User: The target is a putative transmembrane protein from Halococcus.

Target sequence: MELNHYTVFSSDERRVTTAGFRGGRVTAVFAELELDLRAAETPGFPAVIDLRTVFAETTITVPNDWNVDVRLSTPLCEFRDRRSVRVAGEGSAGGPDLVLTGFGVISEITLRG

Starting minibinder: DLEAIAEPLKELLEAALEQVKSKSKKAKKRIEKKERLFDRITNKPDYEDEFVKEILESAKEYVEEILEILKKNN

Predicted starting complex, target first:
Amino acid sequence: MELNHYTVFSSDERRVTTAGFRGGRVTAVFAELELDLRAAETPGFPAVIDLRTVFAETTITVPNDWNVDVRLSTPLCEFRDRRSVRVAGEGSAGGPDLVLTGFGVISEITLRG
Amino acid sequence: DLEAIAEPLKELLEAALEQVKSKSKKAKKRIEKKERLFDRITNKPDYEDEFVKEILESAKEYVEEILEILKKNN
């Protein structure tokens, strides 16, 4: 399953409940977006989200045991890792469950878990 | 790389400019809400990089144009 979500001048919430979640492109402009991945499962390789935010506040909530590789380019952007528990569920031996790539400009991005 | 962001940023802001005509009430409310975010982020002392300043000035110009459209559409 691939997520393509586009939010402009709106406030939206999206929950992903599928197995085989591969990621996708997530766009938010003058918006607030909550993306809930706690019920998602990856297909045996990392999901990749290409995040593109401008004047936006985005919260991404992941399963407690996911390893997240953050590769965002964030000029004039606040990125906050607010996960409540140590996230490397299999120690350091496994690869990531999720890769966050893309950019945030004049934006706030919060990772929760 | 910051230079790689310039074109996608412009495209997104232009898309917002095109949508503002059909979403005028929501657009005005959202822009006003985001002014606080803008102020918080631009008060950081670390954005002295010239390229970051250019991104900021470009974004301001698009915001001003969107606000002008909202005034005319209301």
């Amino acid at each position: 399953m691939e997520l393509n979500h586009y939010t402009v001048f709106s406030s939206d919430e999206r929950r992903v409940t599928t197995a085989g979640f591969r990621g996708g492109r997530v766009t938010a402009v003058f918006a607030e977006l909550e993306l809930d991945l706690r019920a998602a499962e990856t297909p045996g390789f990392p999901a990749v989200i290409d995040l593109r935010t401008v004047f936006a506040e985005t919260t991404i909530t992941v399963p407690n045991d996911w390893n997240v590789d953050v590769r965002l380019s964030t000029p004039l952007c606040e990125f906050r890792d607010r996960r409540s528990v140590r996230v490397a569920g299999e120690g350091s031996a496994g690869g990531p469950d999720l890769v966050l790539t893309g950019f945030g400009v004049i934006s706030e991005i919060t990772l929760r878990g | 790389d910051l230079e790689a962001i310039a074109e996608p940023l412009k495209e997104l802001l232009e898309a917002a400019l095109e949508q503002v005509k059909s979403k005028s009430k929501k657009a005005k409310k959202r822009i006003e809400k985001k002014e606080r975010l803008f102020d918080r982020i631009t008060n950081k002392p670390d954005y002295e990089d010239e390229f970051v300043k250019e991104i900021l000035e470009s974004a301001k110009e698009y915001v001003e144009e969107i606000l002008e459209i909202l005034k005319k559409n209301n």

The structures and binding effects here are model predictions, so experiments might show something different.

In your view, do the binder changes K23→L and A59→L push affinity up or down?

Model: Down, by prediction. Binder K23 lies in a loop against target F9, while A59 on helix 3 only grazes target I106. The variant has no reliable docked position, so its new contacts are unknown. The leucines remove a charge at one site and add bulk at the other, and either could be responsible.

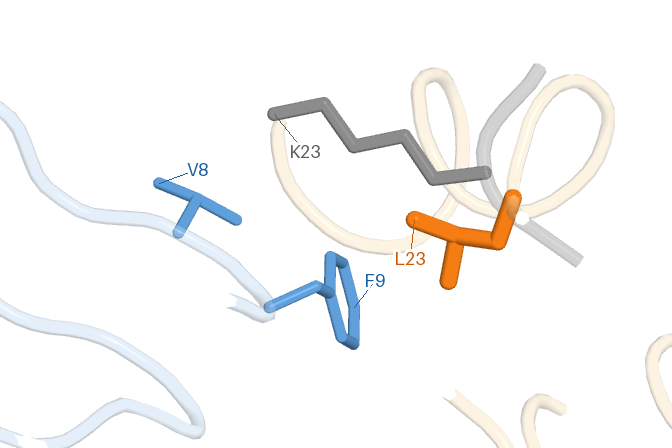
K23→L near target V8 and F9, with the old side chain gray, the new one orange and target residues blue. These views use one predicted model apiece and draw its polar contacts as dashes; some don't hold up in repeat predictions, and the text doesn't count them.

User: Explain what V20→Y with I55→M does to binding.

Model: The pair impairs predicted binding. V20 on binder helix 1 rests against target F9, and I55 on helix 3 has no lasting target contact. Tyrosine may be too large for valine's space, but the modelled complex is too uncertain to confirm that.

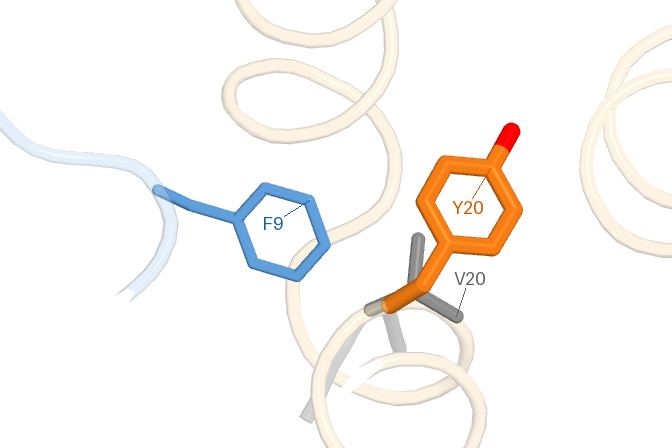
V20→Y beside target F9.

User: Do L12→F and V63→N give better affinity than the working design has?

Model: No, poorer affinity is expected. Binder L12 nestles among target T27, V29, R52, V54 and F103, and binder V63 meets target F30 and F55. No dependable arrangement emerges for the variant. A rigid ring could crowd the first site, while polar asparagine seems ill suited to the aromatic second.

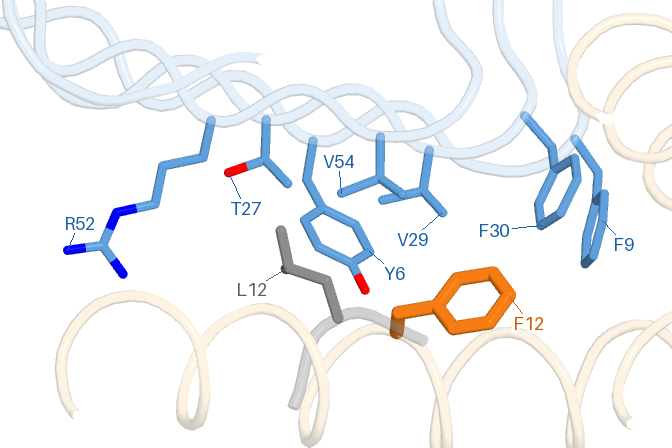
L12→F overlaid on the earlier design's pose, near target T27, V29, R52 and V54.

User: I'm considering ordering a variant with L37→Y, F38→Y and R40→K. Does it bind better or worse?

Model: Worse; computed binding drops. On binder helix 2, L37 touches target S107, F38 lies against target F55 and I106, and R40 forms salt bridges with target E78 and E108. The new contacts are unresolved. Burying a hydroxyl at 38 or shortening the charge's reach at 40 might be costly.

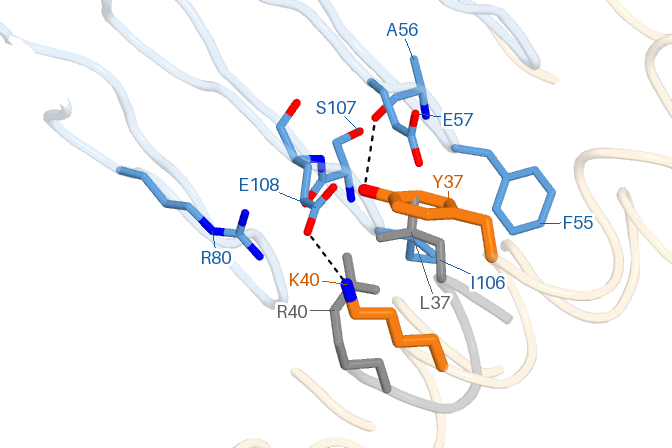
L37→Y and R40→K near target F55, R80, S107 and E108.

User: I'm planning to introduce K34→L and A59→V. What happens to binding?

Model: It is predicted to decrease. Binder K34 lies along target F30, A31 and F55, hydrogen-bonds to the A31 backbone and pairs with target E32 and E57. Leucine cannot supply those polar bonds, which is a plausible cause. However, the variant's placement is uncertain, and valine also adds bulk near target I106.

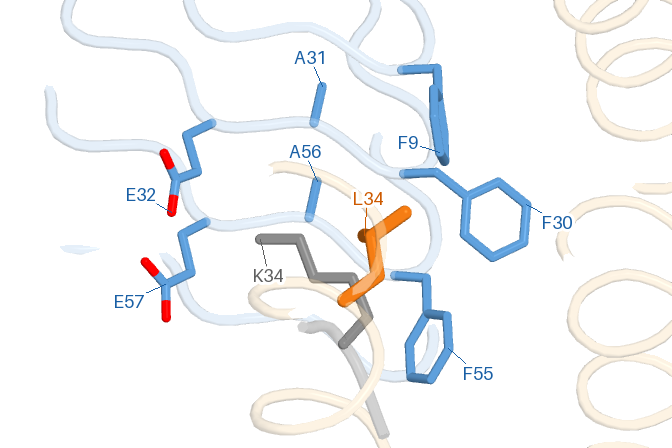
K34→L among target F30, A31, E32, F55 and E57.

User: Would you say Q19→Y with K34→R moves affinity up or down?

Model: Down, in the model, with no clear binding geometry. Binder Q19 touches target V8 before the change. Arginine keeps the positive charge at 34, so charge alone may not satisfy the site by target E32 and E57, though the tyrosine could equally be at fault.

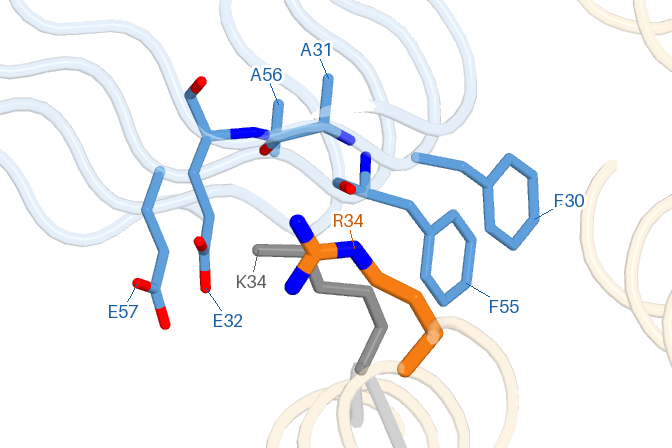
K34→R near target F30, E32, F55 and E57.

User: Tell me what A16→M, L37→Y and A59→Y do to binding.

Model: They weaken predicted binding. Binder A16 sits against target F9 and F30, L37 meets target S107, and A59 brushes target I106. All three side chains grow, which might hold the helices away from the target, but there is no trustworthy complex to inspect.

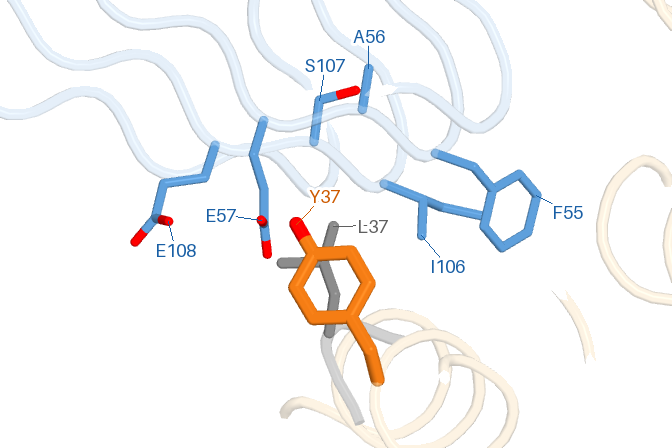
L37→Y overlaid on the earlier design's pose, near target F55, I106 and S107.

User: Does L37→I with V52→R improve on the working design's affinity?

Model: No, computed affinity is poorer. Isoleucine branches closer to the binder backbone beside target S107, and arginine adds charge at a helix 3 position with no stable target contact. The variant cannot be placed reliably, and the old contacts don't explain the decline.

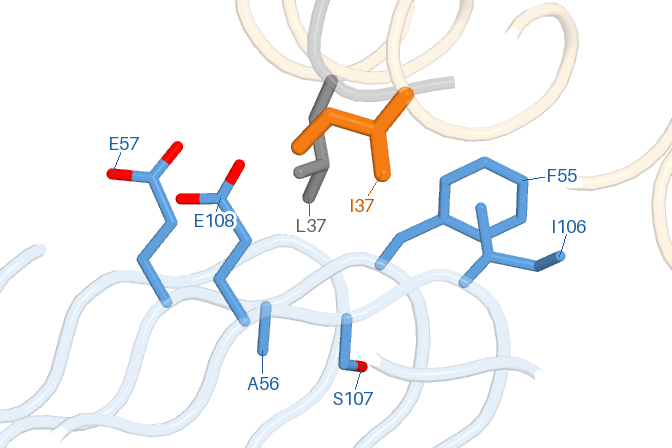
L37→I near target F55, I106 and S107.

User: Before I order K34→Y with A59→S, does that variant bind better or worse?

Model: Better; predicted binding improves, and both changes enter the working design. Binder Y34 gives up lysine's salt bridges but stays against target F30 and F55, and hydrogen-bonds to the backbone of F30 instead of A31. A ring with a polar tip plausibly suits this mix of aromatic side chains and exposed backbone.

Binder S59 only skims target I106, as alanine does, though its contribution cannot be separated. The gain comes despite binder K23, R30 and F38 losing contact with target F9, F30 and I106, respectively.

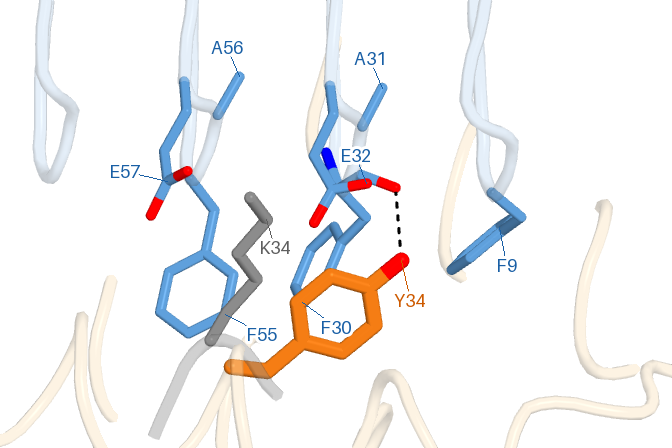
K34→Y among target F30, A31, E32, F55 and E57.

User: Suppose I introduce A16→V and I55→W. What happens to binding?

Model: It falls sharply in the prediction, leaving no credible docking. In the working design, binder A16 contacts target F9, and I55 lightly brushes target L76 and V105. Valine is bulkier than alanine and less favorable in a helix, while tryptophan may overfill the space at 55.

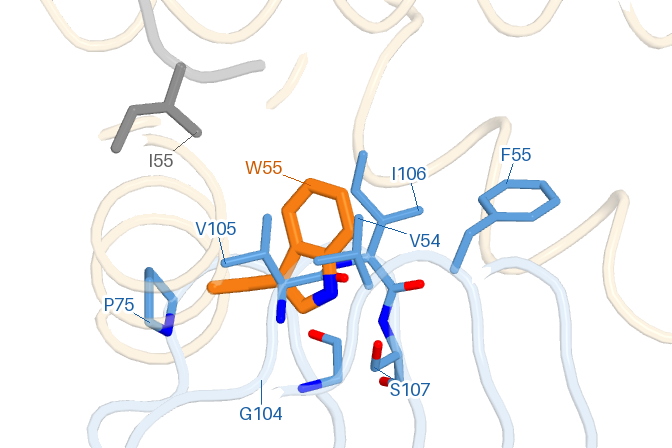
I55→W overlaid on the earlier design's pose, near target P75, V105 and I106.

User: What's your opinion of L13→F with I41→F: affinity up or down?

Model: Up, as modelled, and both changes are carried forward. On binder helix 1, F13 keeps leucine's contact with target V54 and also reaches F30. On helix 2, F41 retains target L76 and I106, exchanging E78 for C77 and S107. The larger rings may cover these largely hydrophobic patches more fully. Elsewhere, binder R40 settles against target E108, while binder V63 loses target F30.

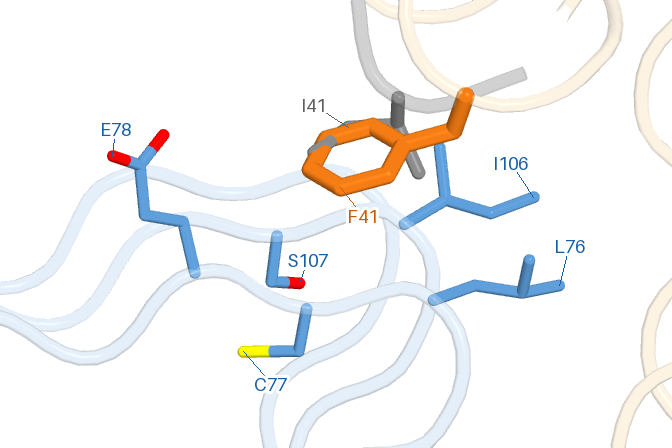
I41→F near target L76, C77, E78, I106 and S107.

User: Explain how R30→H, L37→M and L67→I affect binding.

Model: They enhance predicted binding, and all three join the working design. Binder R30 touches target S10 and forms a salt bridge with E32. H30 hydrogen-bonds to that glutamate and lies against target F9, S10 and F30, so its compact polar ring may serve both kinds of neighbor.

Binder M37 gives up leucine's contacts with target F55 and I106 and merely grazes E57, while neither residue at 67 steadily touches the target. Binder L12 trades target T27 for R52 and T53, F13 gains target F55, and Y34 loses its bond to the target F30 backbone. No single change can take the credit.

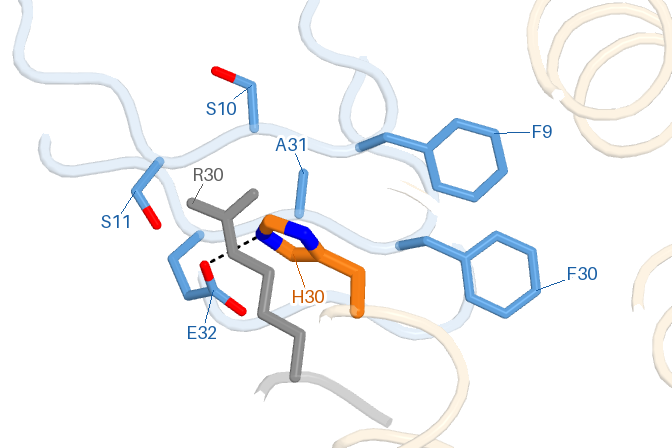
R30→H near target F9, S10, F30 and E32.

User: Do P8→T, K23→M and I55→L give higher affinity than the working design?

Model: No, predicted affinity is far poorer. Binder T8 keeps proline's contact with target F103 and adds R52, and L55 rests more firmly on target P75. Binder M23 touches target F9 but loses lysine's hydrogen bond to the V8 backbone. Binder I5 also leaves target P75, and L12 leaves target R52 and T53. These losses may outweigh the added packing.

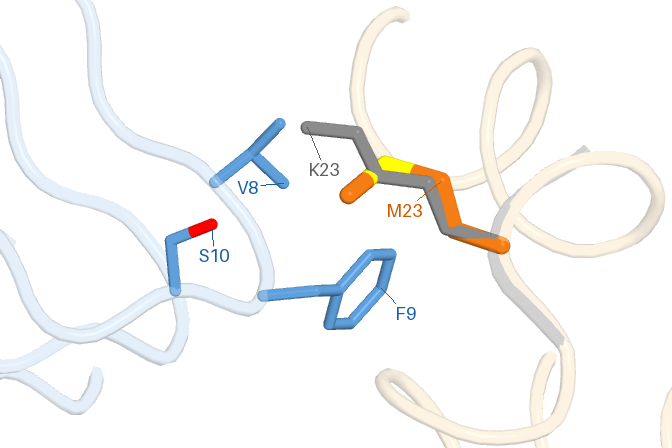
K23→M near target V8, F9 and S10.

User: I might order P8→T with D46→N. Is its binding better or worse?

Model: Worse; modelled binding drops. Binder T8 still meets target F103. In a binder loop, D46 hydrogen-bonds to the target L76 backbone, whereas N46 holds no steady contact. Binder L2 and I5 both lose target P75 too, suggesting a looser hold on that target loop.

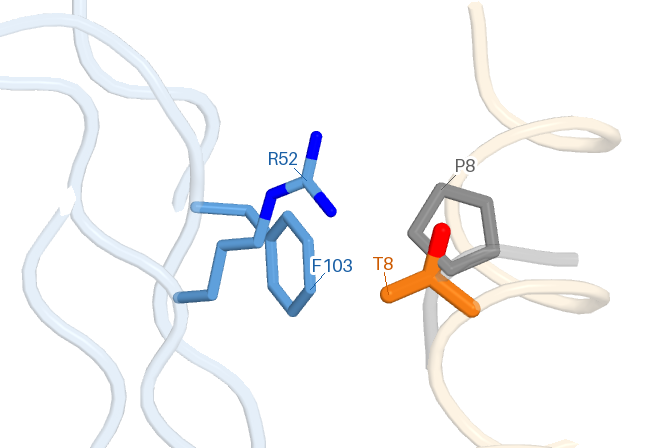
P8→T near target R52 and F103.

User: I plan to make I31→F, Y34→L and V63→L. How does binding respond?

Model: A large decrease is predicted. In the working design, Y34 contacts target F30, E32, F55 and A56, with hydrogen bonds to E32 and the backbones of A31 and E57. Leucine's side chain can make none of those bonds. Binder I31 and V63 both touch target F30, so enlarging them could crowd it. These are inferences, since the variant has no well-defined bound position.

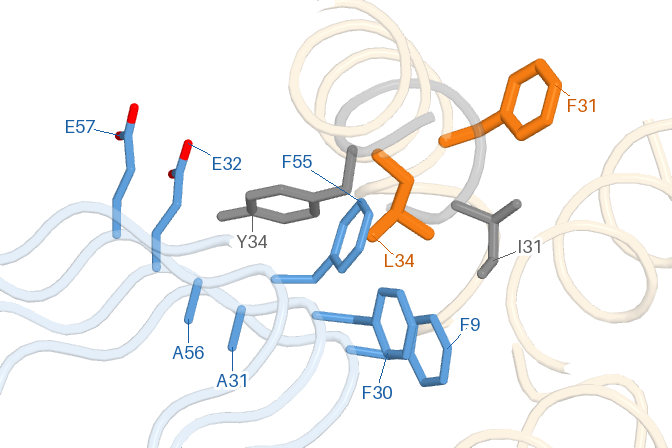
Y34→L and I31→F near target F9, F30, E32 and F55.

User: Do you think P8→T with F13→L sends affinity up or down?

Model: Far down, by prediction. Binder L13 keeps target F30 and V54 but loses F55, consistent with the ring's reach being useful. Binder T8 touches target R52 as well as F103, yet L2 and I5 lose target P75, and L12 loses target R52. Either change could contribute.

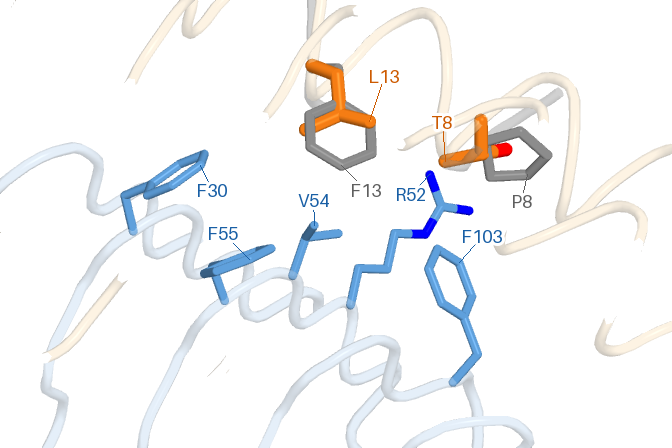
F13→L and P8→T near target F30, R52, V54, F55 and F103.

User: Describe what K23→M with V52→I does to binding.

Model: It severely impairs computed binding. Binder position 52 touches target L76 with either side chain, while M23 again swaps the hydrogen bond to target V8 for contact with F9. Binder L12 loses target R52 and T53, and A27 loses target F9. Lysine may help anchor the binder loop, though isoleucine's effect is not isolated.

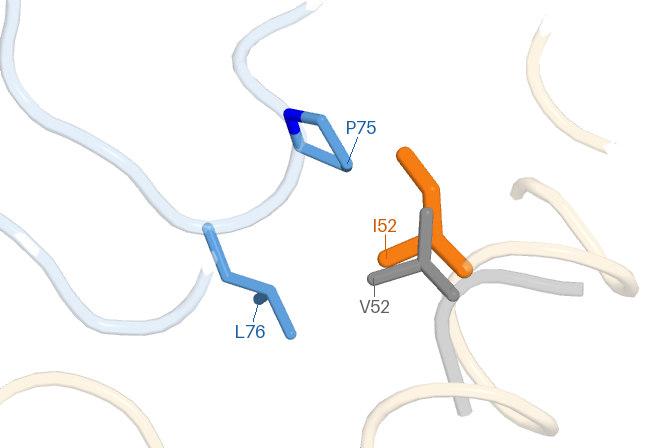
V52→I beside target P75 and L76.

User: Does F13→L with K23→M beat the working design on affinity?

Model: No, much poorer affinity is expected. Binder L13 keeps only target V54, losing F30 and F55, and M23 lies against target F9 without the V8 bond. Binder L12 gains target T27 but loses R52, T53 and V54, suggesting that helix 1 sits less snugly.

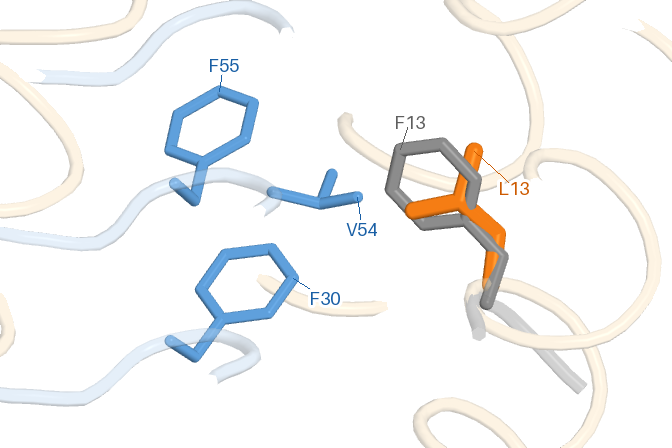
F13→L near target F30, V54 and F55.

User: Which design comes out best overall, and what does this target want from a binder?

Model: The best carries L13→F, R30→H, K34→Y, L37→M, I41→F, A59→S and L67→I. It is predicted to bind far better than the starting design, with a confidently modelled interface.

Final sequence: DLEAIAEPLKELFEAALEQVKSKSKKAKKHIEKYERMFDRFTNKPDYEDEFVKEILESSKEYVEEIIEILKKNN

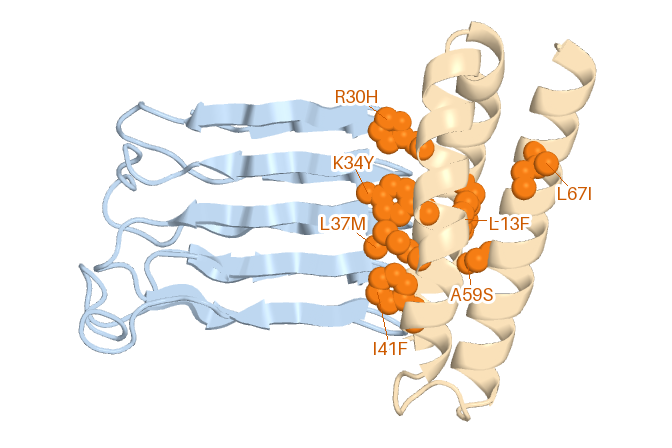
The whole final complex, with the target pale blue, the binder pale orange and side chains that differ from the start as orange spheres.

The predictions favor rings around target F9, F30, V54 and F55: phenylalanine at binder position 13 for hydrophobic cover, and histidine at 30 and tyrosine at 34 to combine packing with hydrogen bonds around target E32. They also favor phenylalanine at 41, beside target I106 and S107. Each arrives alongside other changes, so its individual worth is inferred.

Around these, the favored binder keeps a small A16 and aliphatic L12, I31 and V63, with P8 against target F103 and F38 against target F55 and I106. At the edges, binder K23 and D46 bond to the target backbone, while K33 and R40 pair with target glutamates.

Variants fare worse in the predictions when they enlarge binder position 16, put larger hydrophobic residues at 59, place leucine at 34 or threonine at 8, return 13 to leucine, or replace K23 with a nonpolar residue. Extra hydrophobic bulk alone does not appear to be enough, particularly where it costs a hydrogen bond to the target backbone.